Biochemist: The target is adenylyl-sulfate kinase: MPSALLLTGGSGVGKTTTAQAIGGVLTGSGHTTGVLDLDAVAQFGGPKRPAPASGLRFSDHLRIDNLAAVWRTYRAAGADFLVVSGPVFSAELRAAYTAALPDCAVQVVRIVTAPALIEARTRTTRGPDWSLAAALAFAETHQPIEDFAVRNDGDVAETAAAILRLAGWPEG

The starting minibinder is: PILSQEDLDALDYQASFAPSDEVKQFAQMLVSIAYYNFDMLTKKQIEIILDAIEALKKNPKNYSKSFLKAIDALAEELREKLAQ

This is the structural model for those sequences.
Amino acid sequence: MPSALLLTGGSGVGKTTTAQAIGGVLTGSGHTTGVLDLDAVAQFGGPKRPAPASGLRFSDHLRIDNLAAVWRTYRAAGADFLVVSGPVFSAELRAAYTAALPDCAVQVVRIVTAPALIEARTRTTRGPDWSLAAALAFAETHQPIEDFAVRNDGDVAETAAAILRLAGWPEG
Amino acid sequence: PILSQEDLDALDYQASFAPSDEVKQFAQMLVSIAYYNFDMLTKKQIEIILDAIEALKKNPKNYSKSFLKAIDALAEELREKLAQ
Repeated sequence: MPSALLLTGGSGVGKTTTAQAIGGVLTGSGHTTGVLDLDAVAQFGGPKRPAPASGLRFSDHLRIDNLAAVWRTYRAAGADFLVVSGPVFSAELRAAYTAALPDCAVQVVRIVTAPALIEARTRTTRGPDWSLAAALAFAETHQPIEDFAVRNDGDVAETAAAILRLAGWPEG
Repeated sequence: PILSQEDLDALDYQASFAPSDEVKQFAQMLVSIAYYNFDMLTKKQIEIILDAIEALKKNPKNYSKSFLKAIDALAEELREKLAQ
């Protein structure tokens, strides 16, 4: 049975970088692995057809549909593992992503990071100090949809190793 | 949903197409609030978010009219929730 990790968390927590690191560990250990950034397949603008009446935003529908399509291609090419980074804001959205990955053992992982790292990643666009405070306050607001959480303190290799261990995945 | 579909679409567009990482981060936070997390906000979080909205509006040329309209609608919902 193929296995998937959905890495989520606030902006700037290192979701995509961590997904790439996990993919590197699995690939280096001889496991055929796909990696996907959901935001990269939802960059869509201009006039569009109306979204389905679902309570989900239009770009969530793109993420869901493109996840299913990309996984079908990766699985046909022999992938046994999939590492996905992107927003998973609700139980409804988690259920939709799980349904897009049929016959896959899916785990959702929340990545949290220290306030100092969030500040460093926004240092060049630092506006008023309140925008950092808003980012920190929002980082504490989320639905409890993850199977487990991992702290990223700046060592992406250590974060990736912790996720693999907690997920019960090969560790290299 | 706490906003009209038109206002929700404006937030979603800005979260997908932003002139800077700061604008994108902020729009993504507002999308999360408007679609998923509105009911979970504490009064302190609402106050901080409202202050952030007002500061963002001091530089309105970075934003479309439809986005500015949508964040005004969201701010009204936040003020109503704060008053409860």

Structural biologist: All structures and effects on binding here are computed from a model's view of the interface, not measured.

Biochemist: What do the binder edits valine 31 to tyrosine and alanine 52 to leucine do?

Structural biologist: Computed binding goes down. Val31, in helix 2, rests against target Arg57, while Ala52, in helix 3, grazes target Trp130 and Ala134. Larger side chains may crowd these spots, but the variant cannot be placed reliably.

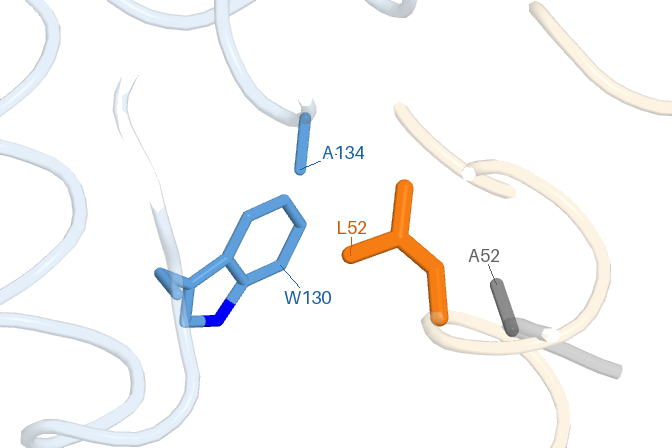
Alanine 52 to leucine near target Trp130 and Ala134, with the old side chain gray, the new one orange and target residues blue. The close-ups each come from a single predicted structure, whose polar contacts are dashed; the text follows the consensus of the predictions, so the two can differ.

Biochemist: And aspartate 12 to tyrosine with asparagine 37 to threonine?

Structural biologist: That is expected to be a weaker binder than the start. Asp12, in helix 1, forms a salt bridge with target Arg57 and a hydrogen bond with Ser59, and binder Asn37 touches target Thr141. The new pose is uncertain, but tyrosine cannot keep that bridge.

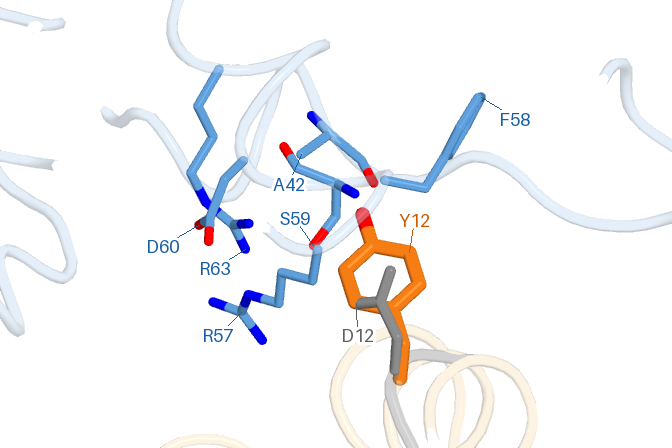
Aspartate 12 to tyrosine, overlaid on the earlier pose, near target Arg57 and Ser59.

Biochemist: What if aspartate 12 to tyrosine comes with tyrosine 13 to threonine?

Structural biologist: Computed binding goes down again, with no dependable pose. The binder gives up both Asp12's charge and the ring lying on target Gly45, and either could matter.

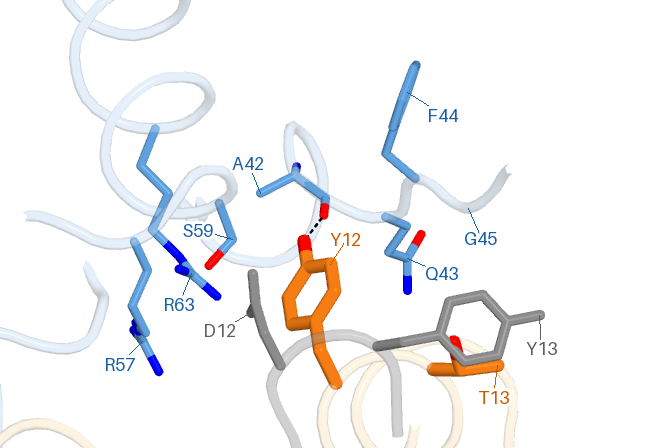
Aspartate 12 to tyrosine and tyrosine 13 to threonine near target Gly45, Arg57 and Ser59.

Biochemist: How about tyrosine 36 to leucine with alanine 52 to leucine?

Structural biologist: A weaker binder is expected. Tyr36, in helix 2, packs against target Phe89 and Ser90 and hydrogen-bonds to Asp60. Leucine lacks its ring and hydroxyl, though with paired edits and an unresolved pose the cause stays open.

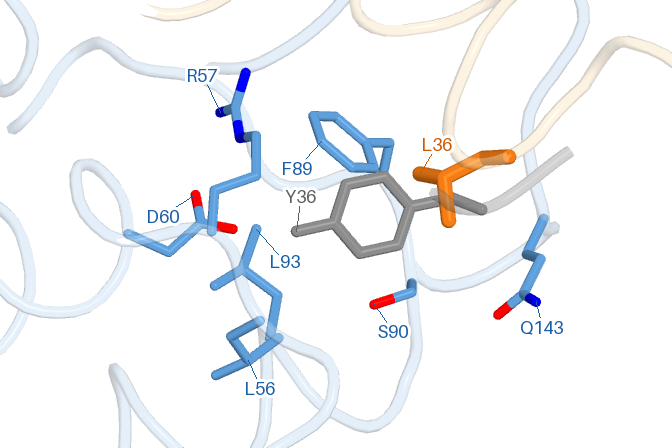
Tyrosine 36 to leucine near target Asp60, Phe89 and Ser90.

Biochemist: What does aspartate 9 to glutamate do?

Structural biologist: Computed binding hardly moves. This helix 1 salt bridge shifts from target Lys48 to Arg49, so either acid seems able to find a partner.

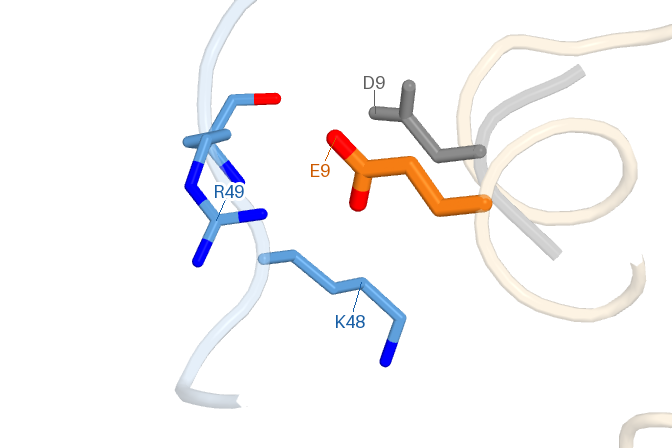
Aspartate 9 to glutamate near target Lys48 and Arg49.

Biochemist: And phenylalanine 17 to leucine with methionine 40 to threonine?

Structural biologist: Predicted binding is about the same. Phe17, in a binder loop, covers target Gln43 through Gly45, and binder Met40 meets target His142 and Gln143. The variant's placement is unsure, so contacts cannot explain the tolerance.

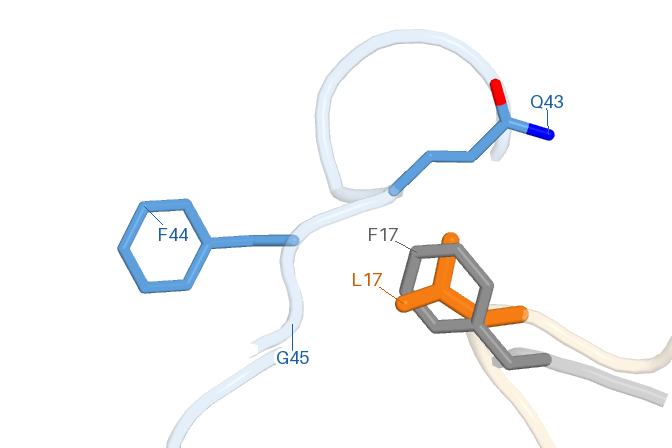
Phenylalanine 17 to leucine near target Gln43, Phe44 and Gly45.

Biochemist: What about aspartate 12 to arginine with serine 16 to tryptophan?

Structural biologist: Computed binding drops. No trustworthy pose emerges, but arginine may repel target Arg57, and tryptophan adds bulk where serine only skims target Ala42 and Ser59.

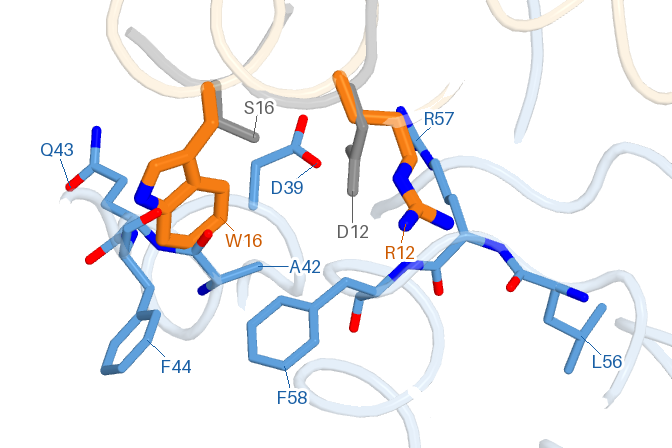
Aspartate 12 to arginine and serine 16 to tryptophan, overlaid on the earlier pose, near target Ala42 and Arg57.

Biochemist: And aspartate 12 to asparagine with methionine 29 to isoleucine?

Structural biologist: This too is expected to bind more weakly. Asparagine keeps aspartate's shape without its charge, while branched isoleucine replaces a flexible chain lying against target Phe138. Either might hurt, and the new geometry is unclear.

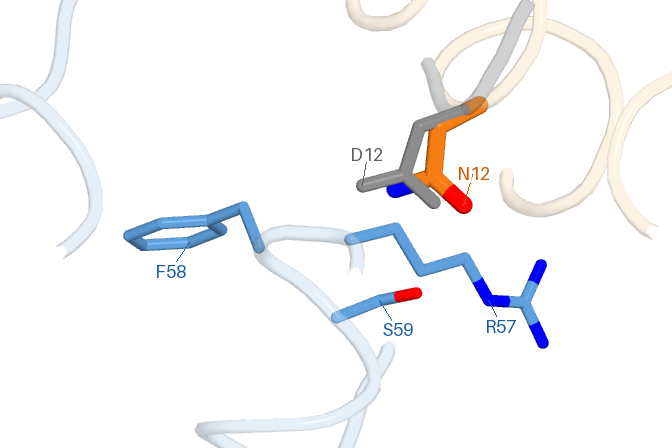
Aspartate 12 to asparagine, overlaid on the earlier pose, near target Arg57, Phe58 and Ser59.

Biochemist: What does tyrosine 36 to arginine do alone?

Structural biologist: Computed binding goes down, so the start remains the best design so far. Arginine's contacts are uncertain, but as with leucine, I infer that the site by target Phe89 and Asp60 prefers a ring bearing a hydroxyl.

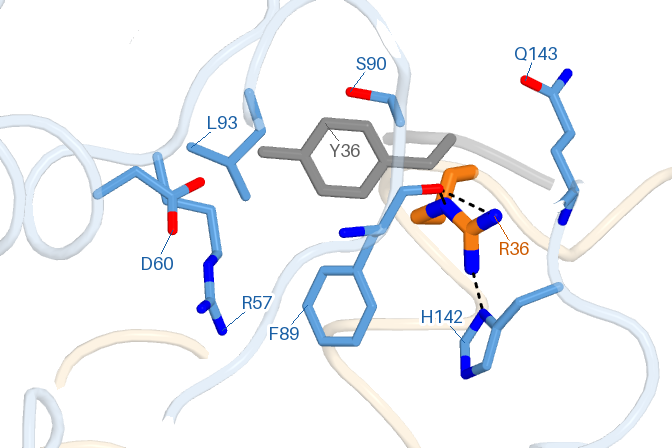
Tyrosine 36 to arginine near target Asp60, Phe89 and Ser90.

Biochemist: How do tyrosine 13 to glutamine and alanine 55 to arginine fare?

Structural biologist: Computed binding goes up, and both edits carry forward. Gln13 lies against target Arg49, whereas tyrosine meets Gly45. In helix 3, alanine simply touches target Trp130, while Arg55 hydrogen-bonds to that residue's backbone and to target Ser131. These polar contacts may help, though neither edit can take sole credit.

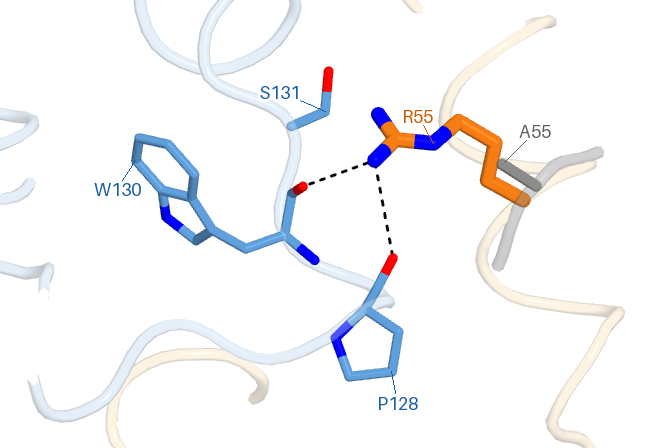
Alanine 55 to arginine near target Pro128, Trp130 and Ser131.

Biochemist: From there, what about leucine 41 to methionine with isoleucine 48 to leucine?

Structural biologist: Computed binding stays level, so neither is kept. Met41, in a loop, loses leucine's contact with target Thr141, and binder Leu48 retains target Ala133 but not Ala134. Binder Ile49 picks up that alanine, perhaps compensating.

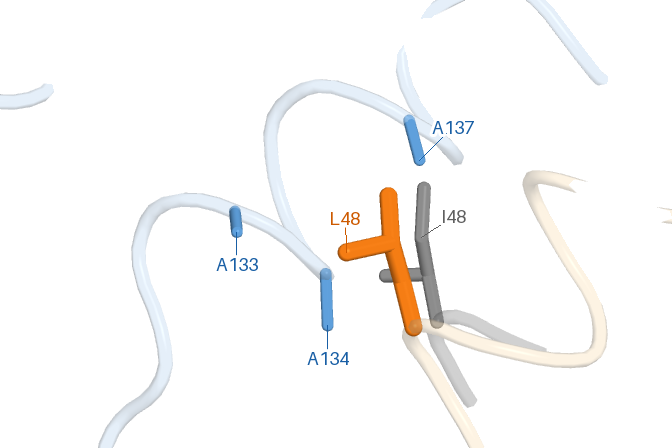
Isoleucine 48 to leucine near target Ala133, Ala134 and Ala137.

Biochemist: And serine 16 to phenylalanine with phenylalanine 17 to tryptophan?

Structural biologist: No real change in binding is predicted, and the pair is set aside. Phe16 sits more fully against target Ala42, Gln43 and Ser59, while binder Trp17 keeps target Gln43 and Phe44 but loses Gly45. Binder Asp12 sheds contacts, including its recently gained bridge to target Arg49, possibly offsetting the added packing.

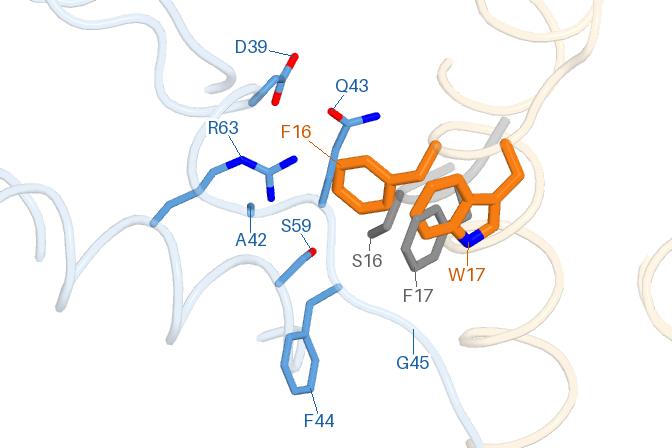
Serine 16 to phenylalanine and phenylalanine 17 to tryptophan near target Ala42, Gln43, Phe44 and Ser59.

Biochemist: What about serine 16 to glycine with glutamine 25 to asparagine?

Structural biologist: A far weaker binder is expected. Glycine may loosen helix 1, and asparagine may fall short of target Ser11, which glutamine reaches from helix 2. Without a credible pose, both are conjecture.

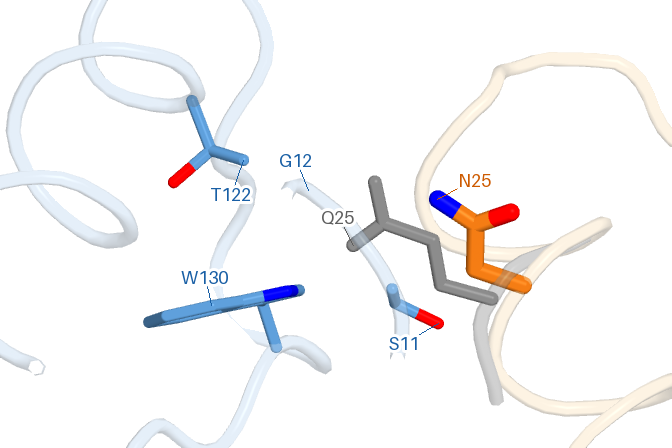
Glutamine 25 to asparagine, overlaid on the earlier pose, near target Ser11 and Gly12.

Biochemist: What does aspartate 12 to tyrosine do by itself?

Structural biologist: Computed binding falls sharply. In the best design so far, Asp12 bridges to target Arg49 and Arg57 and hydrogen-bonds to Ser59. The tyrosine variant has no settled pose, but this trial isolates the edit and suggests that a compact acid matters here.

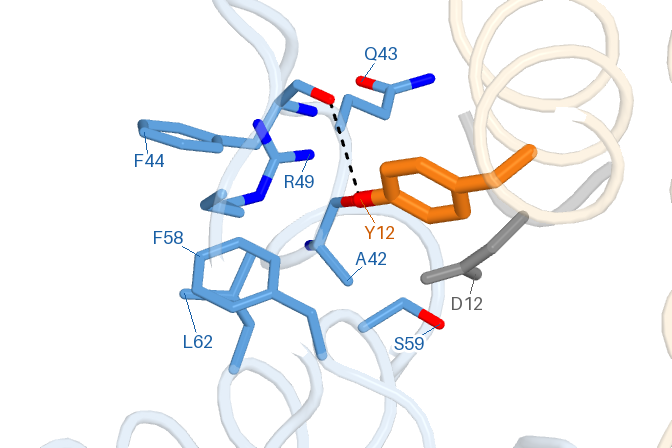
Aspartate 12 to tyrosine near target Arg49, Phe58 and Ser59.

Biochemist: And phenylalanine 17 to tyrosine?

Structural biologist: Computed binding is essentially unchanged, so phenylalanine stays. Tyrosine keeps target Gly45 but leaves Gln43 and Phe44, suggesting that the exact packing on this loop is not critical.

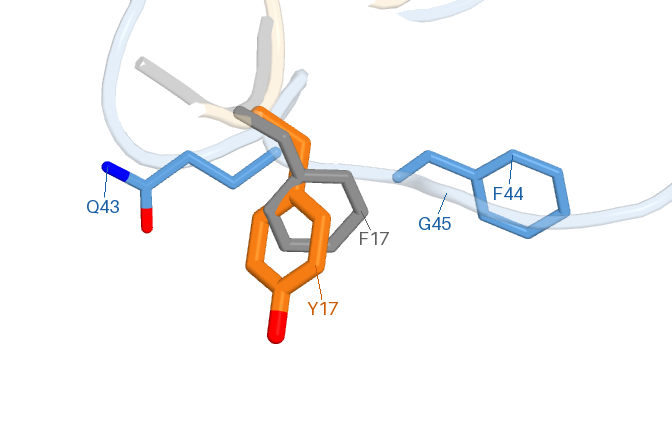
Phenylalanine 17 to tyrosine near target Gln43, Phe44 and Gly45.

Biochemist: How about leucine 56 to glutamine?

Structural biologist: This is expected to be a much stronger binder, and becomes the best design so far. Leucine, in helix 3, only brushes target Asp129, whereas glutamine rests against target Leu132. Elsewhere, binder Tyr36 gains a hydrogen bond to target Arg57's backbone, and target Asp129 loses both an unfavorable approach by binder Glu22 and a hydrogen bond from binder Tyr63. A polar side chain may suit this charged neighborhood, though the contacts do not fully explain so large a gain.

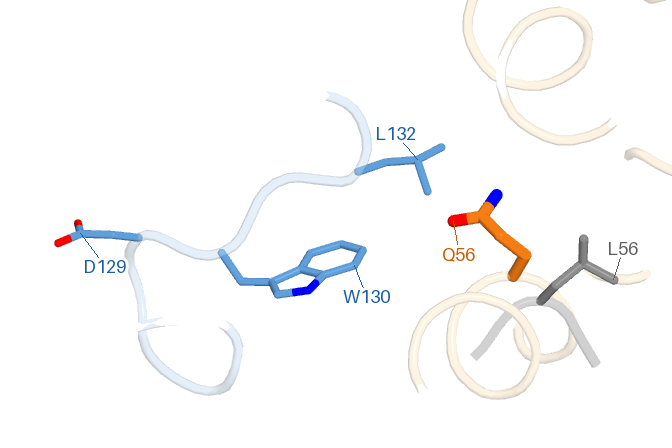
Leucine 56 to glutamine near target Asp129, Trp130 and Leu132.

Biochemist: And glutamine 25 to aspartate with glutamine 45 to lysine?

Structural biologist: Computed binding goes up, and both are kept. Asp25 still touches target Ser11, adding a hydrogen bond to it and a salt bridge to target Arg126. Lys45, in helix 3, retains glutamine's hydrogen bond to target Thr141 but loses Ala139 and Glu140. The new charge pair could contribute, but no trial separates the edits.

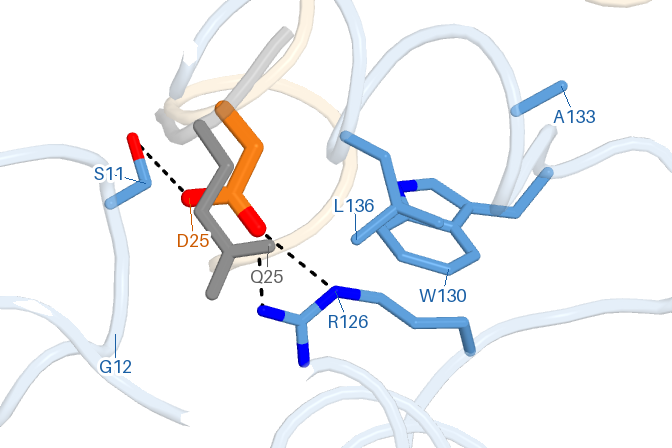
Glutamine 25 to aspartate near target Ser11 and Arg126.

Biochemist: Which design is best overall?

Structural biologist: That one, carrying Gln13, Asp25, Lys45, Arg55 and Gln56. It is expected to bind far more strongly than the start, with a confidently modelled interface. Its sequence is: PILSQEDLDALDQQASFAPSDEVKDFAQMLVSIAYYNFDMLTKKKIEIILDAIERQKKNPKNYSKSFLKAIDALAEELREKLAQ

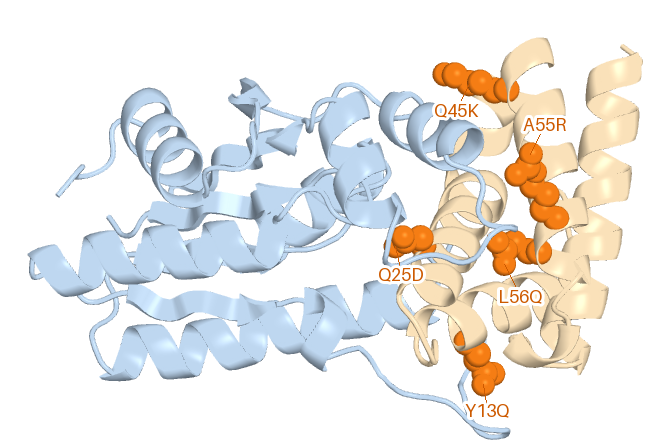
The whole final complex, with the target pale blue, the binder pale orange and side chains that differ from the start as orange spheres.

Biochemist: So what does this target want from a binder?

Structural biologist: The predictions favor a small acid at binder position 12, pairing with target Arg49 and Arg57, and tyrosine at 36, packing against target Phe89 and hydrogen-bonding to Asp60. They also strongly favor glutamine over leucine at 56, which in the final model joins binder Arg55 against target Asp129. Binder Gln13 with Arg55, and Asp25 with Lys45, are supported only as pairs, with the acid facing target Arg126.

There is latitude at binder positions 17, 41 and 48, and either acid serves at 9. The predictions argue against replacing Asp12 or Tyr36, and against combining Gly16 with Asn25 or Tyr31 with Leu52.